Mutating a nanobody against PhnA

The target was the bacterial protein PhnA.

Target sequence: MFWRIITHTCGHRERISADGPYVVVEQRLRKARQSMCDSCTGHVNRWDNKLLGFCDLWGTQRQCDQAEPIRRRALNRVDALARHARIGEQDAFAVLRRQILHRDDAAWWIEHRDDAVEILAQNIEL

Starting nanobody (VHH), numbered sequentially along the chain: QVQLVETGGGLVQPGGSLRLSCTASGFTIKNSLLTWYRQAPGKQRELVAVIGSSGSSTNYTDSVRGRFTISRDNTKNMVYLQMNSLKPEDTAVYYCNVFLRRSWGQGTQVTVSS

Co-folded model of the target and the binder:
């Protein structure tokens, strides 16, 4: 059992496992030193999503931090699909986009990380 | 896999009526937004009618409003287009589609001619 303390780019420190082959451990440590800690990453993701118009998430801090990139990917997917919308689909994509921005349940996003867009699309009224 | 099959087209005189049907296989249309499109030769495919997930919201392109009615039967996994007071301008291949599904069926030909 071995561990190292590293300092992230944000200045926060983390204890990281150093168990395993030398090359794997060195890559793990190098990547950690070149990134922000999980807490700072969560704050940046939340701020970026707020600028895009997302509502605040409801849930534990850990759940909300997990859900932020999940809901961001869902929005990006809807925007990509809308770029190729068939004639007459623009209003439906607008409704779907609004539903994504306002879905505030972090646990729901985590549960539906692979099918959120399809589920939200099932309840569109124009 | 996922298929949409349009039926009910045919040759009809101006002023006549047809009822188009669309059957989905490989998935359920329950809770899906459903749309009819049409394409006349040499023209772009255009919207005809849309029906919302519950069936309570509908919308139509101006040229068919008041003459065409979209409806759905979720228990039969079907969507319909009732076409009344048909005009030669309605001549086209008609397609149904489900929101977010990219595939098209073969469509059904409607020809309005004396």
């Amino acid at each position: 059992m071995f561990w190292r303390i590293i300092t992230h780019t944000c200045g926060h420190r983390e204890r990281i496992s150093a168990d395993g082959p030398y090359v794997v451990v060195e890559q793990r440590l190098r990547k950690a030193r070149q990134s922000m800690c999980d807490s700072c990453t969560g704050h940046v993701n939340r701020w970026d999503n707020k600028l895009l118009g997302f509502c605040d998430l409801w849930g534990t801090q850990r759940q909300c931090d997990q859900a932020e990139p999940i809901r961001r990917r869902a929005l990006n997917r809807v925007d990509a699909l809308a770029r190729h919308a068939r004639i007459g689909e623009q209003d439906a994509f607008a409704v779907l986009r609004r539903q994504i921005l306002h879905r505030d349940d972090a646990a729901w996003w985590i549960e539906h990380r692979d099918d959120a867009v399809e589920i939200l699309a099932q309840n569109i009224e124009l | 896999q996922v298929q949409l099959v349009e039926t009910g087209g045919g040759l009809v005189q101006p002023g006549g009526s047809l009822r188009l049907s669309c059957t989905a296989s490989g998935f359920t249309i329950k809770n899906s937004l459903l749309t009819w499109y049409r394409q006349a030769p040499g023209k772009q495919r255009e919207l005809v009618a849309v029906i919302g997930s519950s069936g309570s919201s509908t919308n139509y392109t101006d040229s068919v409003r008041g003459r065409f009615t979209i409806s759905r039967d979720n228990t039969k996994n079907m969507v319909y287009l009732q076409m009344n007071s048909l005009k030669p301008e309605d001549t086209a291949v008609y397609y149904c589609n489900v929101f977010l599904r990219r595939s098209w069926g073969q469509g059904t030909q409607v020809t309005v001619s004396s």

All structures and binding effects reported here were computed, and none was measured.

With N97S made in the nanobody's CDR3, recognition of the target was predicted to improve. Asparagine and serine both hydrogen-bonded to target R86, so the gain may have come from making that bond with a smaller side chain. This candidate became the reference.

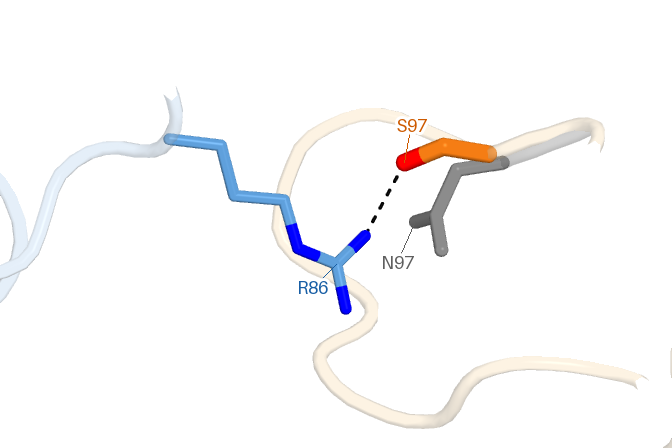
N97S beside target R86, with the old side chain gray, the new one orange and target residues blue. In every panel, a dashed line is a polar contact in that particular model; the text goes by what most predictions agree on, which may be fewer bonds.

The L100E mutation in CDR3 was predicted to compromise affinity severely. The leucine had rested against target F93 and A121, while the glutamate candidate gave no reliable pose. Burying a charge against these nonpolar helix residues was probably too costly.

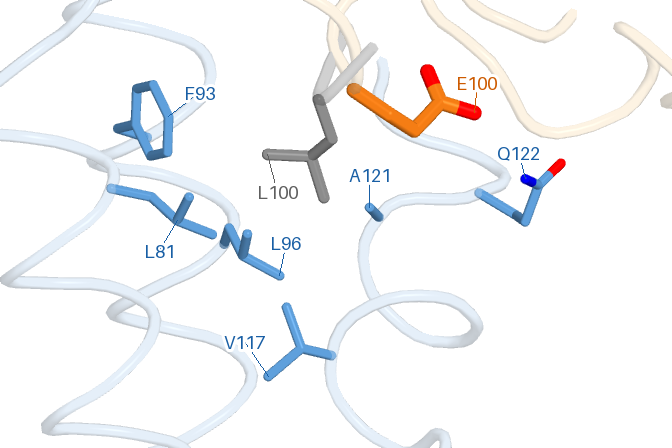
L100E laid onto the earlier design's pose, with target L81, F93, L96, V117, A121 and Q122.

The computed binding change for R102P, also in CDR3, was an increase. The arginine had formed a salt bridge with target E89 and a hydrogen bond to the H84 backbone, but lay close to the like-charged R86. Proline kept only the backbone hydrogen bond to R86, and binder L100 gained contact with target L96. Relief of repulsion or a stiffer loop may have outweighed the lost bonds. The reference now carried N97S+R102P.

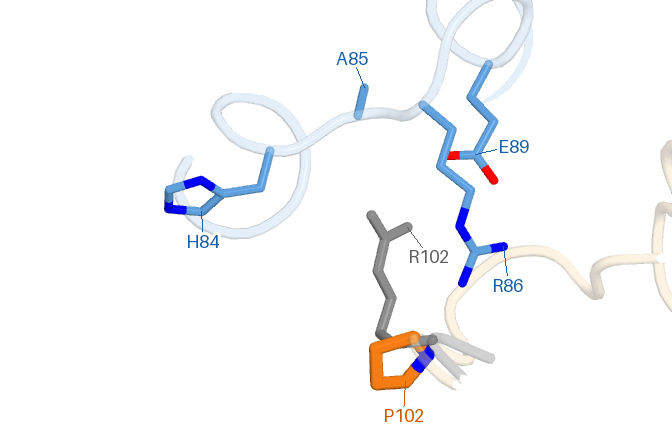
R102P with target H84, A85, R86 and E89.

When L100F was made, predicted recognition deteriorated sharply. The ring retained the leucine's contacts with target F93, L96 and A121 and also reached R77, L81, V117 and E118. However, binder V50 and S57 lost interactions with target L126, suggesting that the extra bulk had shifted the nanobody.

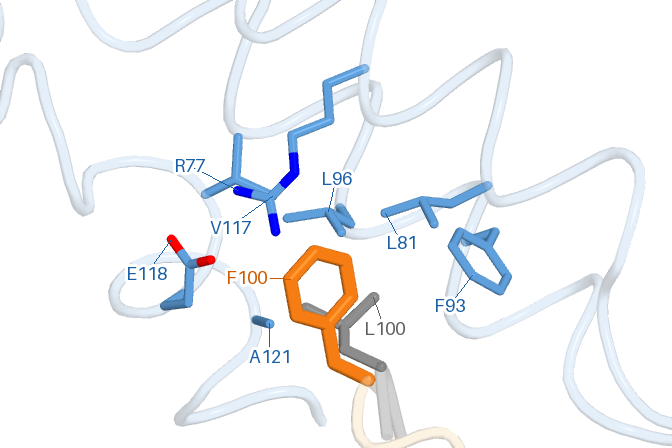
L100F with target R77, L81, F93, L96, V117, E118 and A121.

The S97D mutation greatly weakened modelled affinity. Aspartate replaced the serine's hydrogen bond to target R86 with a salt bridge, but also put a negative charge near target E89, and binder R101 lost its backbone bond to R86. With opposite charges so close together on the target, a neutral residue seemed the better fit.

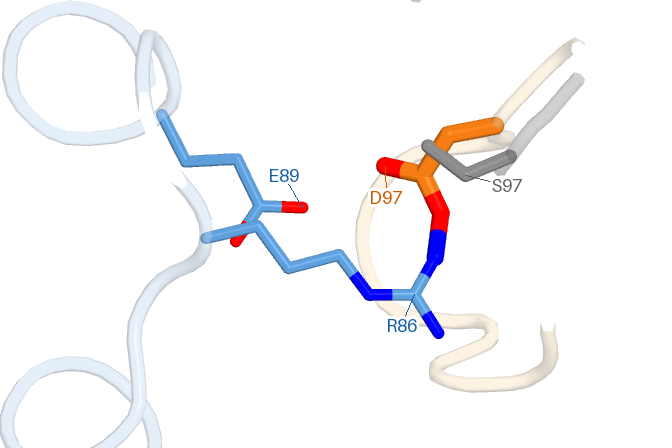
S97D with target R86 and E89.

For S103W in CDR3, the predicted change in binding was a large decrease. Both serine and tryptophan only grazed target R86, so direct contacts did not explain it. Elsewhere, binder S53 lost hydrogen bonds to the backbone of target Q122 and I124, hinting at an indirect effect.

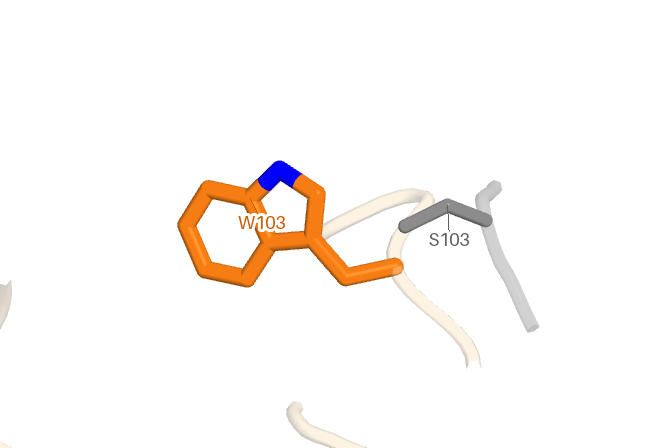
S103W, with no target residue near enough to be drawn.

With F99I in CDR3, recognition was expected to deteriorate markedly. The phenylalanine had nestled among target E89, A92, F93, L96, A121 and I124, whereas isoleucine reached only A92 and F93. Neighbouring binder L100 also slipped away from F93 and L96. The smaller, branched side chain apparently could not fill this largely hydrophobic pocket.

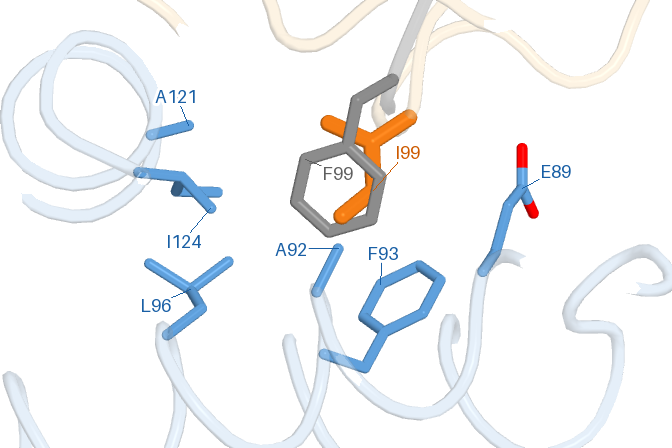
F99I with target E89, A92, F93, L96, A121 and I124.

The S53V mutation in CDR2 left predicted affinity about the same. Serine had hydrogen-bonded along target Q122, I124 and E125, while valine simply leaned against Q122, and binder S54 lost its bonds to E125. New CDR3 contacts, from L100 to target V117 and from S103 to target R86, may have compensated. The reference was kept.

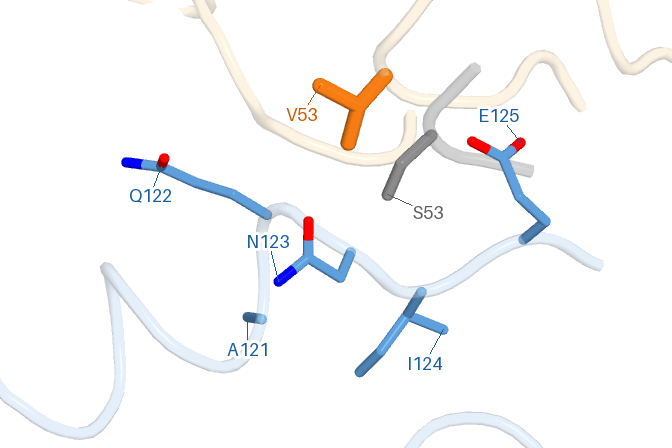
S53V with target A121, Q122, N123, I124 and E125.

The computed effect of S57D in CDR2 was a large drop in binding. The serine had hydrogen-bonded to target E125 and to the backbone of L126, the last residue in the chain. Aspartate held on to L126 but lost E125, and binder L33 and V50 lost their hydrophobic contacts nearby. A carboxylate was probably unwelcome beside this acidic end of the target.

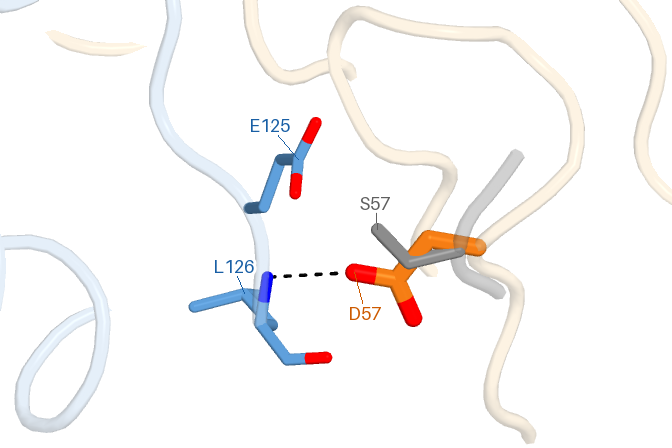
S57D with target E125 and L126.

Once L33V was made in CDR1, predicted recognition improved. Leucine had touched target I124 and L126, and valine kept only I124, while binder S53 gained a hydrogen bond to the backbone of target N123. The shorter side chain may have let the target's tail settle better against CDR2. The reference became L33V+N97S+R102P.

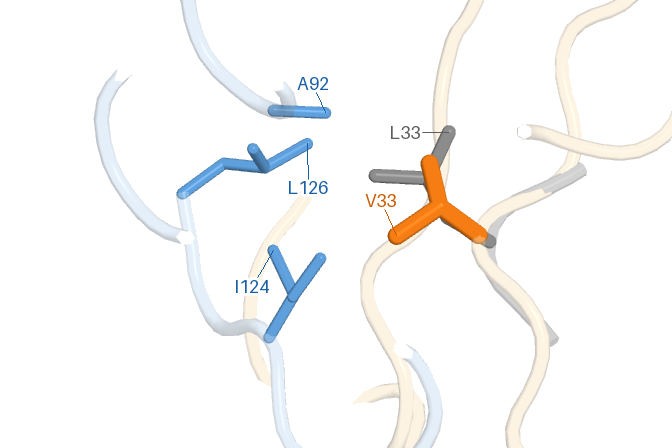
L33V with target A92, I124 and L126.

The S97Y mutation was predicted to compromise affinity badly. In the new reference the serine only brushed target R86 and E89, and tyrosine pressed against both. Binder V98 and R101 lost their backbone hydrogen bonds to R86, and framework R45 came close to its like charge. The ring seemed to crowd a spot best left to a small residue.

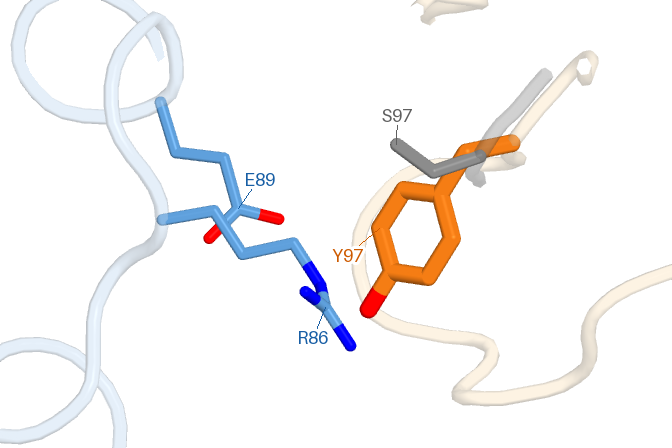
S97Y with target R86 and E89.

The modelled binding change for V33W was a decrease. Tryptophan kept the valine's contact with target I124, added A92 and L126, and hydrogen-bonded to the G88 backbone. Yet binder V50 and S57 no longer lay against L126, so the large ring may have displaced more useful contacts than it supplied.

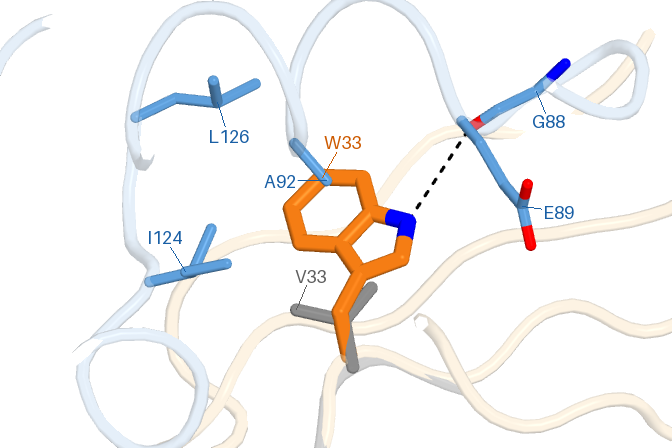
V33W with target G88, E89, A92, I124 and L126.

With L100Y made, computed recognition deteriorated steeply. Tyrosine hydrogen-bonded to target R77 and touched L81, V117, E118 and A121, but gave up the leucine's contacts with F93 and L96. Binder N31, S53 and S57 also lost interactions with the target's tail. As with phenylalanine, an aromatic ring appeared too large to sit here without disturbing the rest of the interface.

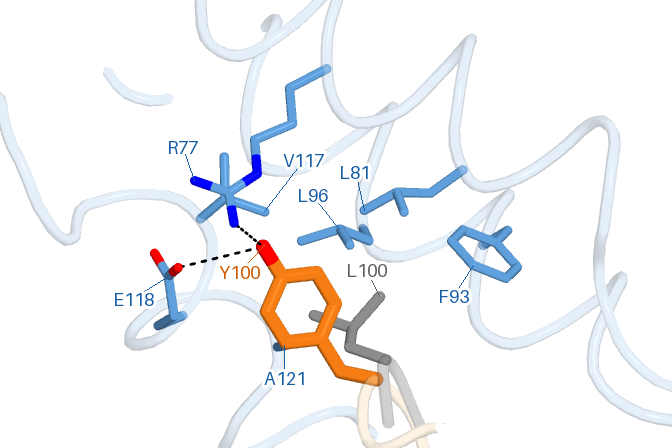
L100Y with target R77, L81, F93, L96, V117, E118 and A121.

The S54N mutation in CDR2 reduced predicted affinity. Serine had hydrogen-bonded to target E125 through both backbone and side chain, whereas asparagine hardly reached it, and binder S57 lost its own bond to E125. The short hydroxyl probably matched the glutamate's position better than the longer amide.

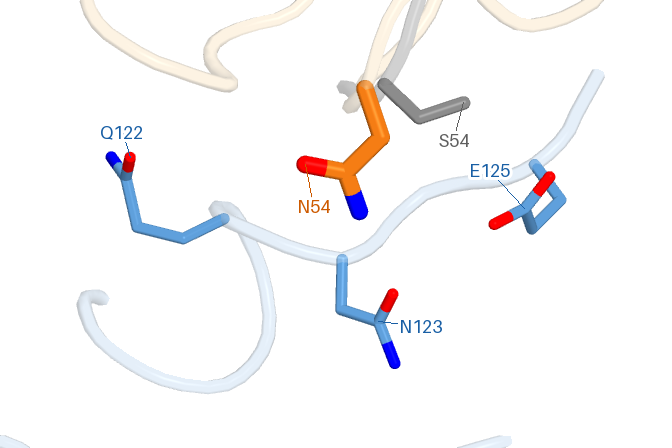
S54N with target Q122, N123 and E125.

The predicted binding change for V50I in CDR2 was a large decrease. Valine had sat against target L126, and with isoleucine the complex could not be modelled with confidence. There may have been no room for an extra methyl group, though no dependable contacts were available to confirm this.

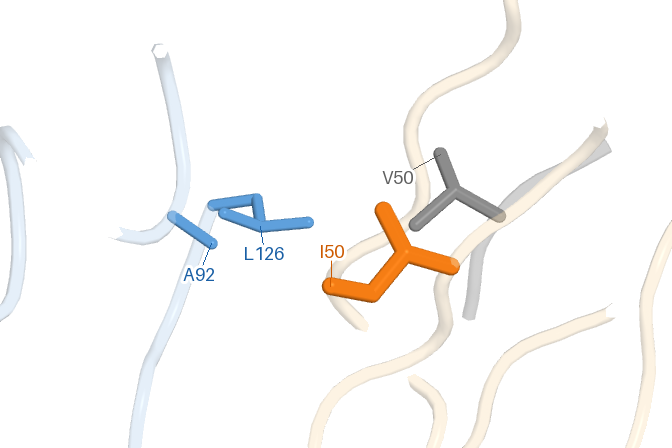
V50I with target A92 and L126.

When F99L was made, recognition was predicted to fall steeply. No trustworthy binding arrangement emerged to replace the phenylalanine's fit between the target's helices and I124. Taken with the isoleucine result, this suggested that hydrophobicity alone was insufficient and that the ring's size and flat shape mattered.

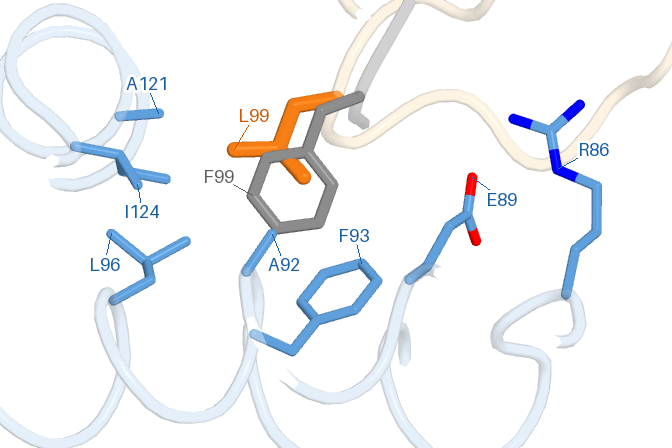
F99L with target R86, E89, A92, F93, L96, A121 and I124.

The F99H mutation severely compromised computed affinity, and its placement on the target was likewise uncertain. Histidine kept a flat ring, but a smaller and more polar one, presumably a poor partner for target F93, L96 and I124.

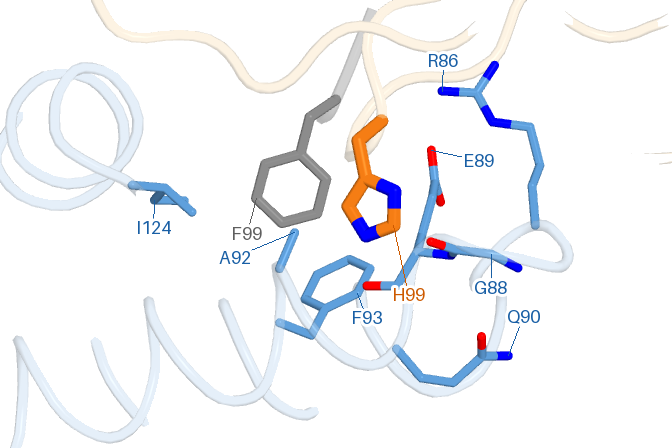
F99H laid onto the earlier design's pose, with target R86, G88, E89, Q90, A92, F93 and I124.

The best design overall was L33V+N97S+R102P. Its predicted binding was far better than that of the starting nanobody, and its interface was modelled with confidence.

Final sequence: QVQLVETGGGLVQPGGSLRLSCTASGFTIKNSVLTWYRQAPGKQRELVAVIGSSGSSTNYTDSVRGRFTISRDNTKNMVYLQMNSLKPEDTAVYYCSVFLRPSWGQGTQVTVSS

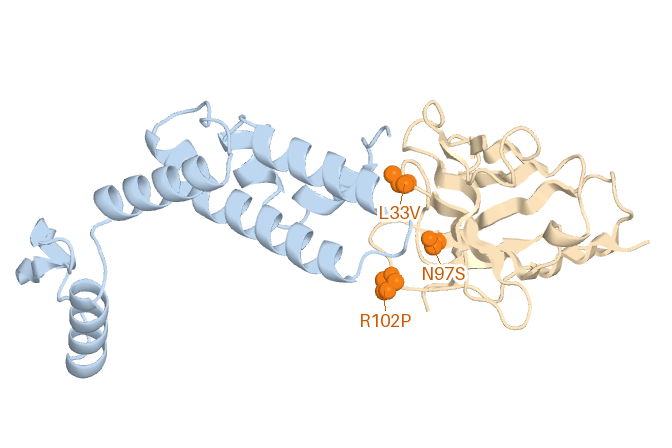
The final complex, with the target pale blue, the binder pale orange and the side chains that differ from the start as orange spheres.

The predictions favored a hydrophobic anchor of closely matched size in CDR3. Binder F99 filled the pocket around target A92, F93, L96, A121 and I124, and L100 lay beside it against F93, L96 and A121. Aliphatic or polar replacements at 99, and aromatic or acidic ones at 100, all fared much worse.

Around target R86, the predictions favored a small neutral residue at binder 97 and proline over arginine at 102. R86 was held by backbone hydrogen bonds from binder V98 and R101 and by contact with framework W104, while framework Y37 and L47 met target I87 and G88.

Along the target's tail, they favored compact valines at binder 33 and 50 against I124 and L126, and serines at 54 and 57 to hydrogen-bond with E125. Binder S53 bonded to the tail's backbone but tolerated valine. The changes to avoid were negative charge at binder 57, 97 or 100 and added bulk at 33, 50, 54, 97, 100 or 103, even when the larger side chain made new contacts of its own.